Side-chain substitutions in a nanobody against a bacterial glutaredoxin

The target was a glutaredoxin family protein from Micrococcaceae. Its site comprised a patch of strands bordered by loops and a helical stretch. Every structure, and every gain or loss of binding described here, came from calculation rather than experiment.

Target sequence: MTASVLEAPANTSAGSDFTLEIYSKPACVQCGAAHRKARKNGIVFVDARLHEDNELNQEAVRELGISLGVASAPLCIIRAADGTITDSWGGFNPGKMDEWADRLPMTPEAAAKKAAEIAAASTELLAA

Starting nanobody sequence: EVQLVESGGGLVQAGGSLRLSCVASGITLNPYFVAWYRQPPGNERDWVATIFGDVTYYADSVKGRFTVSRDNAKNTLYLQMNSLEPEDTATYYCWDSLKNIWGQGTLVTVSS

In silico complex, binder last:
């Protein structure tokens, strides 16, 4: 009944569904900045707070960061739906977040706001 | 020690349902990226479904029939499988992204 370590399978080649993971630690200004930008842009992300986890989870995230060559918090990871890591970076990187923004899920609130803005713009254009 | 243990597999008739469980110890699954895979007899392991936080994804072949969920209090990942077809016959594994580990698997056999 023991688990074994196996390499994650290759991605599905579908490549259409991506996620943003943000691994943060306490007293981290750049972590806060990354969260604020993601929320402002209506980006769905998972906030993985290292200090709230057991030591084995904390160690696993450190090892993951090392394997990806990321030395600074937050550790940010873009994954395909099948678990394949497609991109990663450390710290607050608004350029990376902008690069991925259109390929990440939008929060329902952000999606509704965008739809309302599009509708309003279309009405204004027609009235002009 | 980190372990994932799958259970709930068995023999079921086509059209039937099963619920698989994956109990984790040593690590906390919420909110991390965890997934179900399956390996049909004589074939490679295929991705089935993913959950992280409240977000779920499904392979096209199982959309609408399978549901992945997580019980945080029990540190357990579930896969509800409905409208099972013979093509769903496989050993089902859960996978944890943090430690890159697999369970031992649970066999699902769907008879016609």
């Amino acid at each position: 009944m023991t688990a074994s370590v196996l390499e994650a399978p290759a991605n599905t080649s579908a490549g259409s569904d991506f996620t943003l993971e943000i691994y943060s630690k306490p007293a981290c200004v750049q972590c806060g900045a990354a969260h604020r930008k993601a929320r402002k842009n209506g980006i769905v992300f998972v906030d993985a707070r290292l200090h709230e986890d057991n030591e084995l989870n904390q160690e696993a995230v450190r090892e993951l960061g090392i394997s990806l060559g990321v030395a600074s918090a937050p550790l940010c990871i873009i994954r395909a739906a099948d678990g394949t890591i497609t991109d990663s970076w450390g710290g607050f990187n608004p350029g990376k977040m902008d690069e991925w923004a259109d390929r990440l899920p939008m929060t329902p609130e952000a999606a509704a706001k965008k739809a309302a803005e599009i509708a309003a713009a279309s009405t204004e254009l027609l009235a002009a | 020690e980190v372990q994932l243990v799958e259970s709930g597999g068995g023999l079921v008739q086509a059209g039937g349902s099963l619920r698989l469980s994956c109990v984790a110890s040593g690590i906390t699954l919420n909110p991390y990226f965890v997934a179900w895979y399956r390996q049909p007899p004589g074939n490679e392991r295929d991705w089935v479904a993913t959950i992280f936080g409240d977000v779920t994804y499904y392979a096209d072949s199982v959309k609408g029939r399978f549901t992945v969920s997580r019980d945080n209090a029990k540190n357990t990942l579930y896969l509800q499988m409905n409208s099972l077809e013979p093509e769903d016959t496989a050993t089902y594994y859960c996978w944890d992204s943090l430690k890159n580990i697999w369970g031992q698997g649970t066999l699902v056999t769907v008879s016609s």

Residues were numbered sequentially along each chain, without an antibody numbering scheme. Each mutant carried two substitutions in the binder and was compared with the parent, the best design so far.

Changing isoleucine 27 to asparagine (CDR1) and tyrosine 57 to tryptophan (CDR2) was predicted to diminish binding. Asn27 exchanged packing on the target's Asn57 for contacts with its Asn54 and Leu56. Trp57 reached the target's Ser16 and Pro105 but lost Asp17 and a hydrogen bond to the Phe18 backbone. The binder shifted, perhaps to accommodate the larger ring, and the starting design remained the parent.

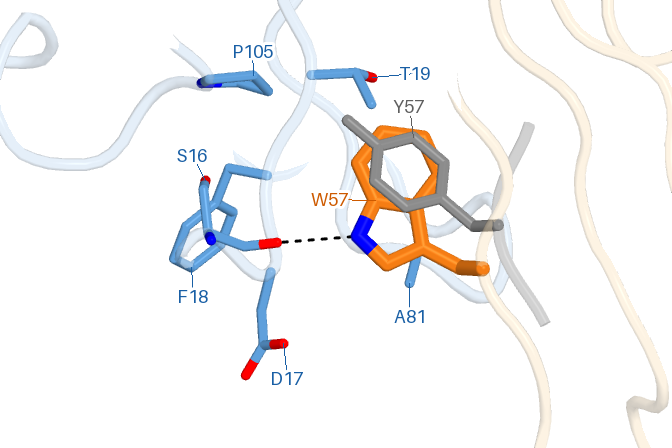
Tyrosine 57 to tryptophan near target Ser16, Asp17 and Phe18, with the old side chain gray, the new one orange and target residues blue. The close-ups each come from a single predicted structure, whose polar contacts are dashed; the description keeps to bonds found in a majority of the models.

The calculation strongly disfavored tyrosine 32 to phenylalanine with phenylalanine 33 to glutamate, both in CDR1, and gave no reliable complex. Tyr32 had lain against the target's Tyr23 and Ala48 and hydrogen-bonded to its Asp53, which phenylalanine's side chain could not do. Glutamate replaced a ring resting on target Arg79 and Ala81 to Gly83, and may have been repelled by nearby acids.

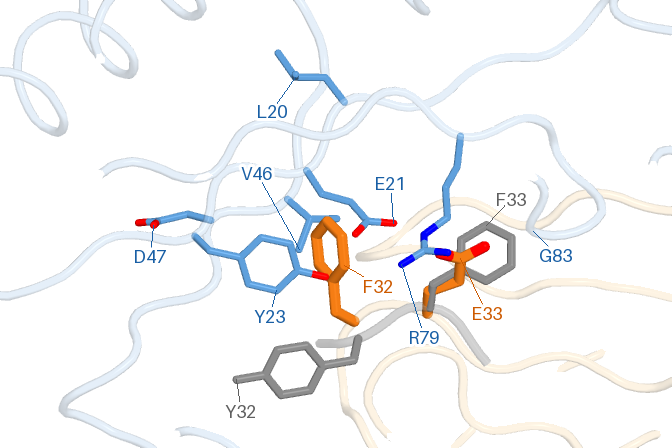
Tyrosine 32 to phenylalanine and phenylalanine 33 to glutamate, overlaid on the parent's pose near target Glu21, Tyr23 and Arg79.

Glycine 26 to valine (CDR1) with asparagine 100 to histidine (CDR3) was predicted to be highly deleterious. The binding mode became uncertain, although Gly26 had only grazed the target's Asn54, Leu56 and Asn57, and Asn100 had no consistent partner. Those contacts did not explain the loss.

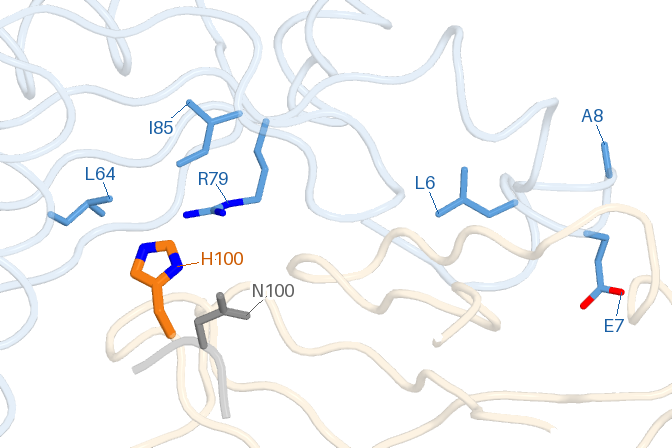
Asparagine 100 to histidine, with target Leu6, Leu64 and Arg79.

Phenylalanine 52 to leucine (CDR2) and isoleucine 101 to proline (CDR3) together sharply diminished predicted binding, leaving no dependable model. Phe52 had rested on the target's Thr19 and Val46. Ile101 had no regular target contact, but proline restricts the backbone and could have distorted CDR3.

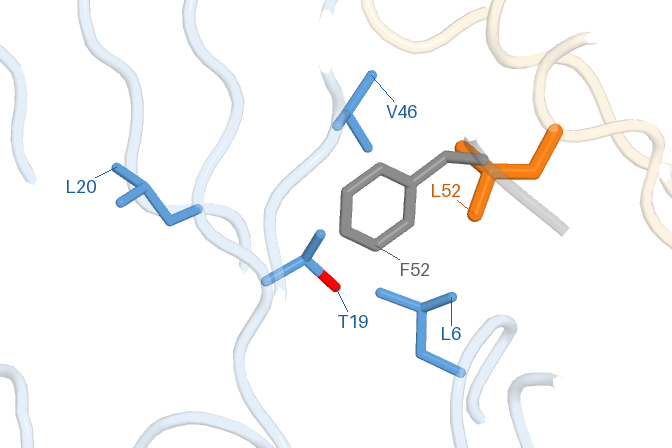
Phenylalanine 52 to leucine beside target Thr19 and Val46.

Threonine 50 to leucine, also in CDR2, combined with phenylalanine 52 to leucine, was strongly disfavored by the calculation. No placement was convincing. Thr50 had hydrogen-bonded to the backbone of the target's Ala81, and leucine had no hydroxyl to offer.

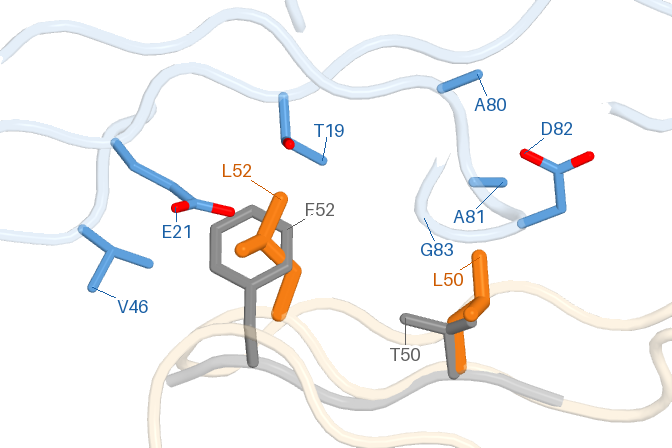
Threonine 50 and phenylalanine 52 each changed to leucine, overlaid on the parent's pose near target Thr19, Val46 and Ala81.

Tyrosine 32 to lysine with lysine 99 to asparagine (CDR3) was predicted to be deleterious. Lys32 gave up the ring's packing and the bond to target Asp53, merely brushing target Asn57. The shorter, uncharged Asn99 lost a salt bridge to the target's Glu63. Both losses probably contributed, and the parent was retained.

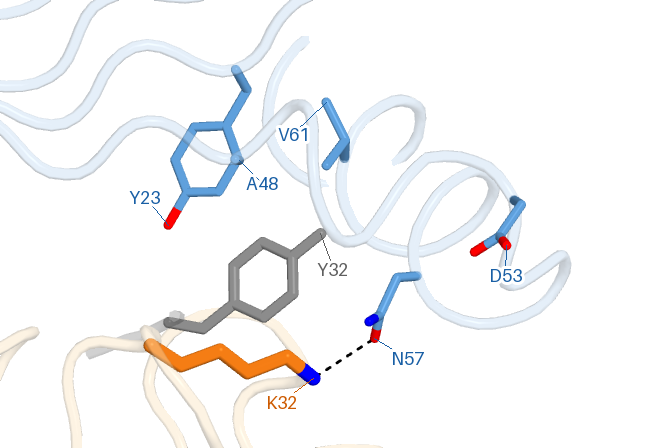
Tyrosine 32 to lysine among target Tyr23, Ala48 and Asp53.

Predicted binding fell steeply with tyrosine 32 to glutamate and tyrosine 57 to glycine. No credible complex emerged. Glutamate would have brought like charge toward the target's Asp53, while glycine removed the side chain that had covered its Asp17, Thr19 and Ala81.

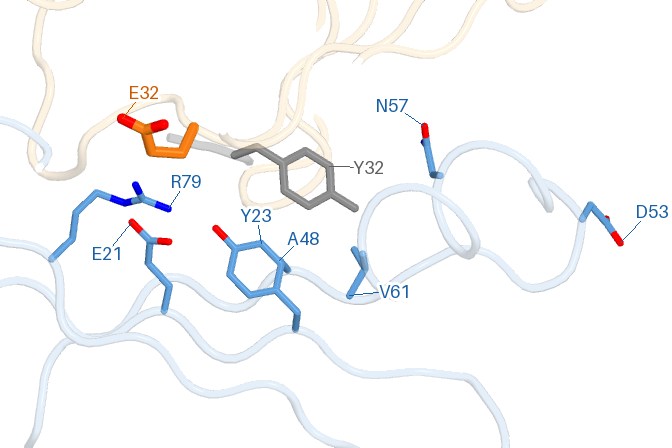
Tyrosine 32 to glutamate near target Tyr23, Ala48 and Asp53.

Glycine 26 to leucine with phenylalanine 33 to threonine was predicted to boost binding. Where glycine had hardly touched, Leu26 lay against the target's Leu56 and made a backbone hydrogen bond to its Asn54. Thr33 relinquished target Ala81 to Gly83 but kept Arg79 and hydrogen-bonded to Glu21. A nonpolar contact and a well-placed hydroxyl apparently outweighed the lost ring, and this mutant became the parent.

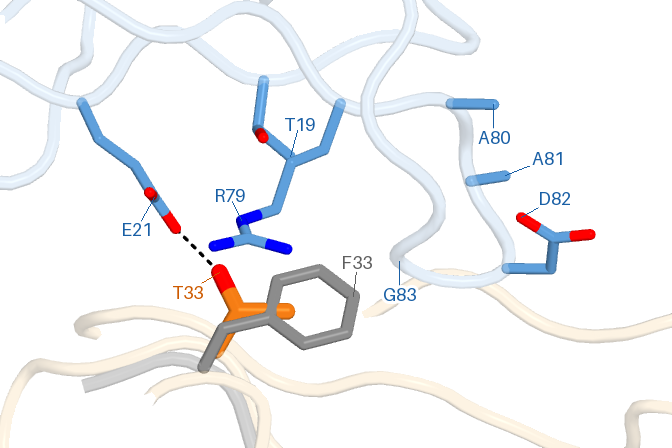
Phenylalanine 33 to threonine beside target Glu21 and Arg79.

The calculation favored valine 55 to leucine with tyrosine 57 to arginine, both in CDR2. The binder shifted, and Leu55 only skimmed the target's Thr19 and Pro105, whereas valine had pressed on Val44 and Pro105. Arg57 lost much of tyrosine's packing but touched target Ala81 and hydrogen-bonded to the Ser16 backbone. These contacts did not account for the gain, though a positive charge may have suited the acidic surroundings. Both substitutions were carried forward.

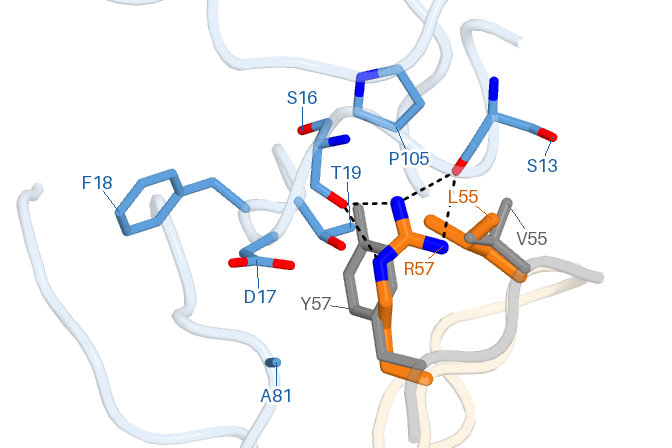
Valine 55 to leucine and tyrosine 57 to arginine, with target Ser16, Asp17, Ala81 and Pro105.

Tyrosine 32 to leucine with threonine 50 to asparagine was expected to diminish binding greatly, and the model could not settle on an orientation. Leucine could neither match the flat ring nor bond to the target's Asp53. Asparagine was polar, but perhaps wrongly shaped to take over threonine's bond to the target's Ala81 backbone.

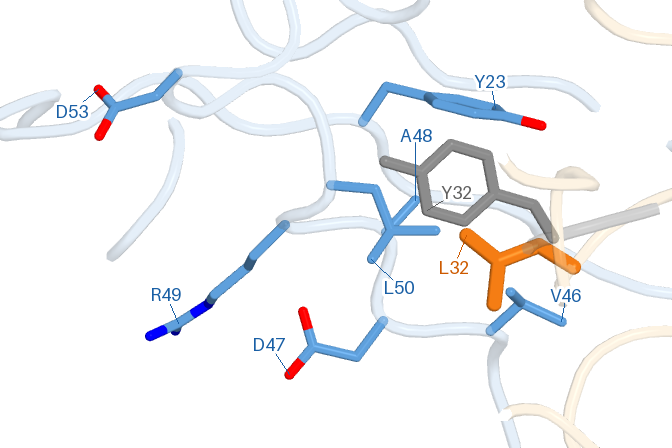
Tyrosine 32 to leucine near target Tyr23, Val46 and Asp53.

Threonine 50 to tryptophan with lysine 99 to serine was predicted to be severely deleterious, again without a trustworthy complex. Tryptophan may have crowded the target loop around Ala81. Serine was probably too short to reach target Asn57, to which Lys99 hydrogen-bonded in this parent.

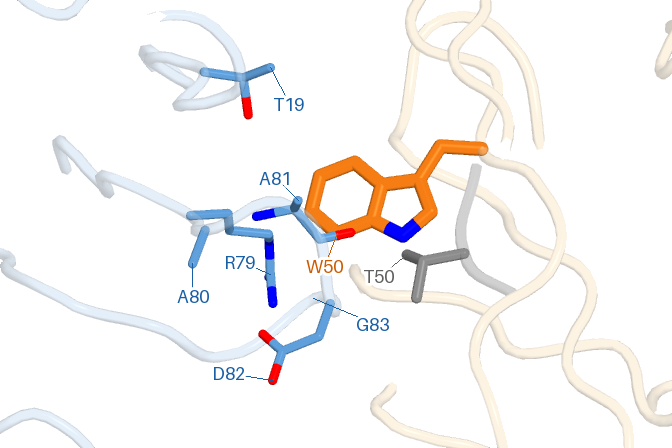
Threonine 50 to tryptophan beside target Ala81, Asp82 and Gly83.

In CDR3, serine 97 to arginine with leucine 98 to valine was heavily disfavored by the calculation, and the binder's position was unresolved. Ser97 had lightly touched the target's Arg79, so arginine risked crowding and repulsion. Valine may have fallen short of target Tyr23 and Val61, against which Leu98 had nestled.

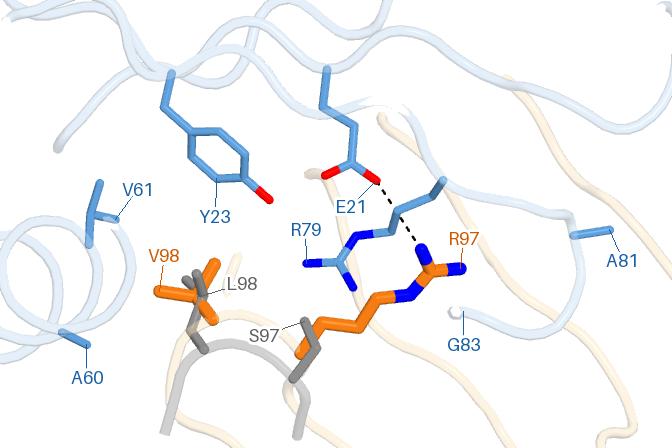
Serine 97 to arginine and leucine 98 to valine, with target Tyr23, Val61 and Arg79.

Proline 31 to alanine (CDR1) with threonine 33 to valine markedly diminished predicted binding. The binder shifted, and Ala31 lost proline's contact with the target's Asp53. Val33 still touched target Glu21, but without a hydrogen bond, and no longer met Arg79. Since valine and threonine are similar in shape, this suggested a role for the hydroxyl, although the change at 31 could also have been responsible.

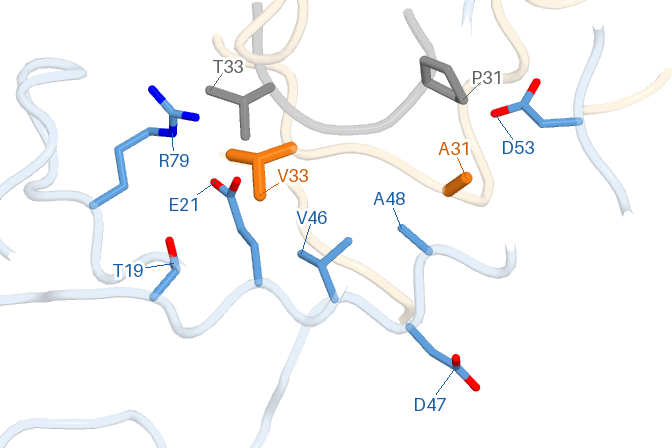
Proline 31 to alanine and threonine 33 to valine, with target Glu21, Asp53 and Arg79.

Leucine 29 to valine (CDR1) with phenylalanine 52 to serine was predicted to be beneficial. Val29 lost a glancing contact with the target's Asn57. Phe52 had by then covered target Thr19, Arg79, Ala81 and Gly83, whereas Ser52 scarcely reached Thr19 and Val46. Elsewhere, the binder's Leu26 regained its contacts with target Asn54 and Leu56, and its Ile27 returned to target Asn57. The smaller side chains may have let the loops seat better. This mutant became the parent.

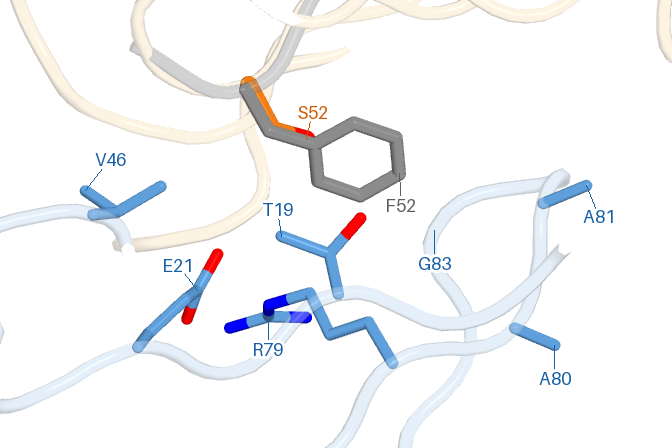
Phenylalanine 52 to serine near target Thr19, Val46 and Arg79.

The calculation strongly disfavored leucine 26 to histidine with arginine 57 to phenylalanine. In the parent, Arg57 had lain against the target's Asp17 and Ala81 and hydrogen-bonded to Thr19 and the Phe18 backbone. Phenylalanine could supply neither the charge nor the hydrogen bonds. The binder adopted another orientation, with Phe57 against target Tyr23, Ala48 and Asn57, and His26 without a lasting contact.

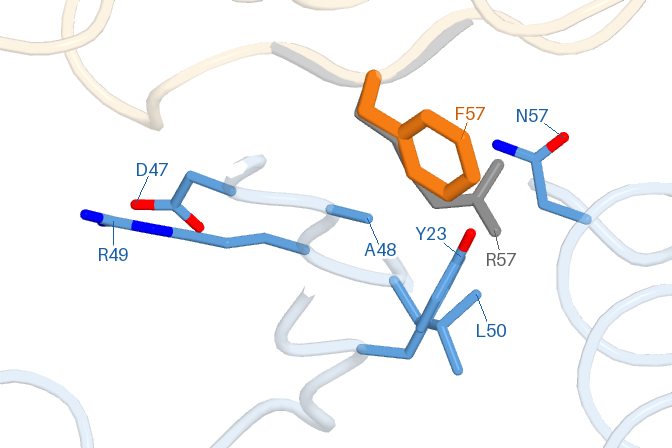
Arginine 57 to phenylalanine, with the two binders superimposed, near target Tyr23, Ala48 and Asn57.

Serine 52 to leucine with arginine 57 to glutamate was predicted to diminish binding drastically, and no well-defined complex resulted. Glutamate would have faced the target's Asp17 with like charge. Leucine at 52 had appeared only in strongly disfavored mutants, hinting at a poor fit for its branched shape, but it was never tested alone.

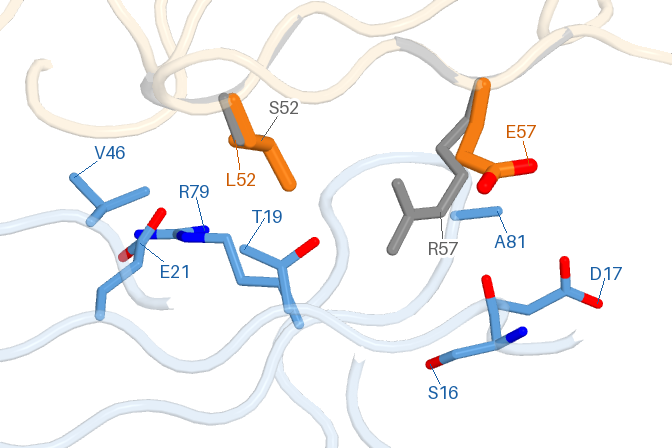
Serine 52 to leucine and arginine 57 to glutamate, overlaid on the parent's pose near target Asp17, Thr19 and Val46.

Leucine 26 to threonine with arginine 57 to aspartate was computed to be highly deleterious. Thr26 kept the backbone bond to the target's Asn54 but lost the packing on Leu56. Asp57 lost arginine's hydrogen bonds and sat close to target Asp17, where repulsion probably contributed to a shift of the binder. The parent was kept.

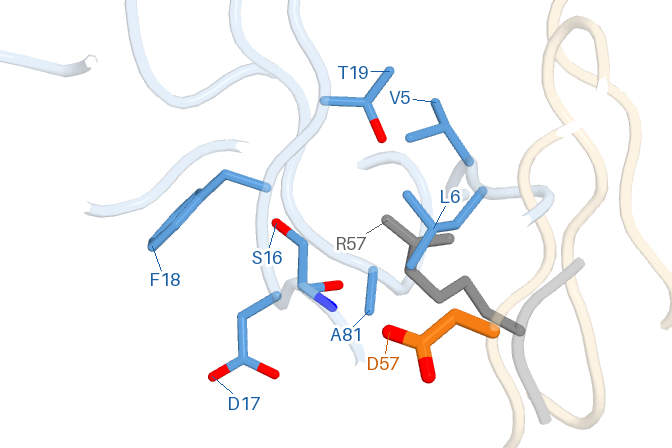
Arginine 57 to aspartate beside target Asp17, Phe18 and Thr19.

The best design overall therefore carried Leu26, Val29, Thr33, Ser52, Leu55 and Arg57. It was predicted to bind far better than the starting nanobody, with a confidently modelled interface.

Final nanobody sequence: EVQLVESGGGLVQAGGSLRLSCVASLITVNPYTVAWYRQPPGNERDWVATISGDLTRYADSVKGRFTVSRDNAKNTLYLQMNSLEPEDTATYYCWDSLKNIWGQGTLVTVSS

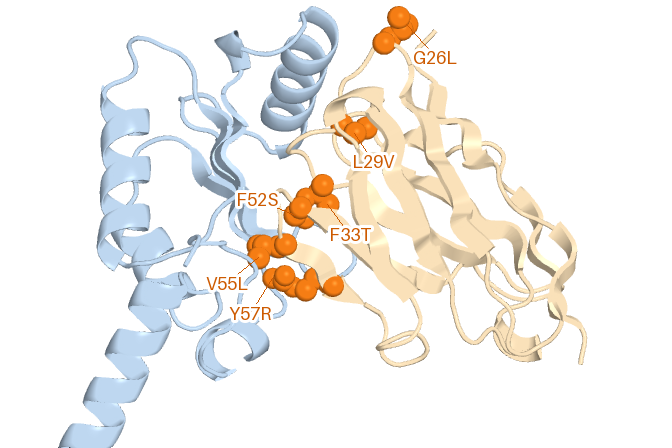
The final complex, with the target pale blue, the binder pale orange and side chains that differ from the start as orange spheres.

Because substitutions came in pairs, individual preferences remained inferences. In CDR1, the predictions favored leucine at 26 against the target's Leu56, tyrosine at 32 packing on its Tyr23 and Ala48 and bonding to Asp53, and a small hydroxyl side chain at 33 for its Glu21. In CDR2, they favored threonine at 50 for the target's Ala81 backbone, a small serine at 52, and a long, positive hydrogen-bond donor at 57 near target Asp17 to Thr19. In CDR3, they favored keeping Leu98 against target Tyr23 and Val61, and the long Lys99 beside the helix. The binder's framework residues Tyr37 and Trp47, never varied, met the target loop at Asp82. The predictions weighed against acidic side chains at binder positions 32, 33 and 57, leucine at 52, short branched side chains at 26, and every replacement tried for Tyr32 or Thr50.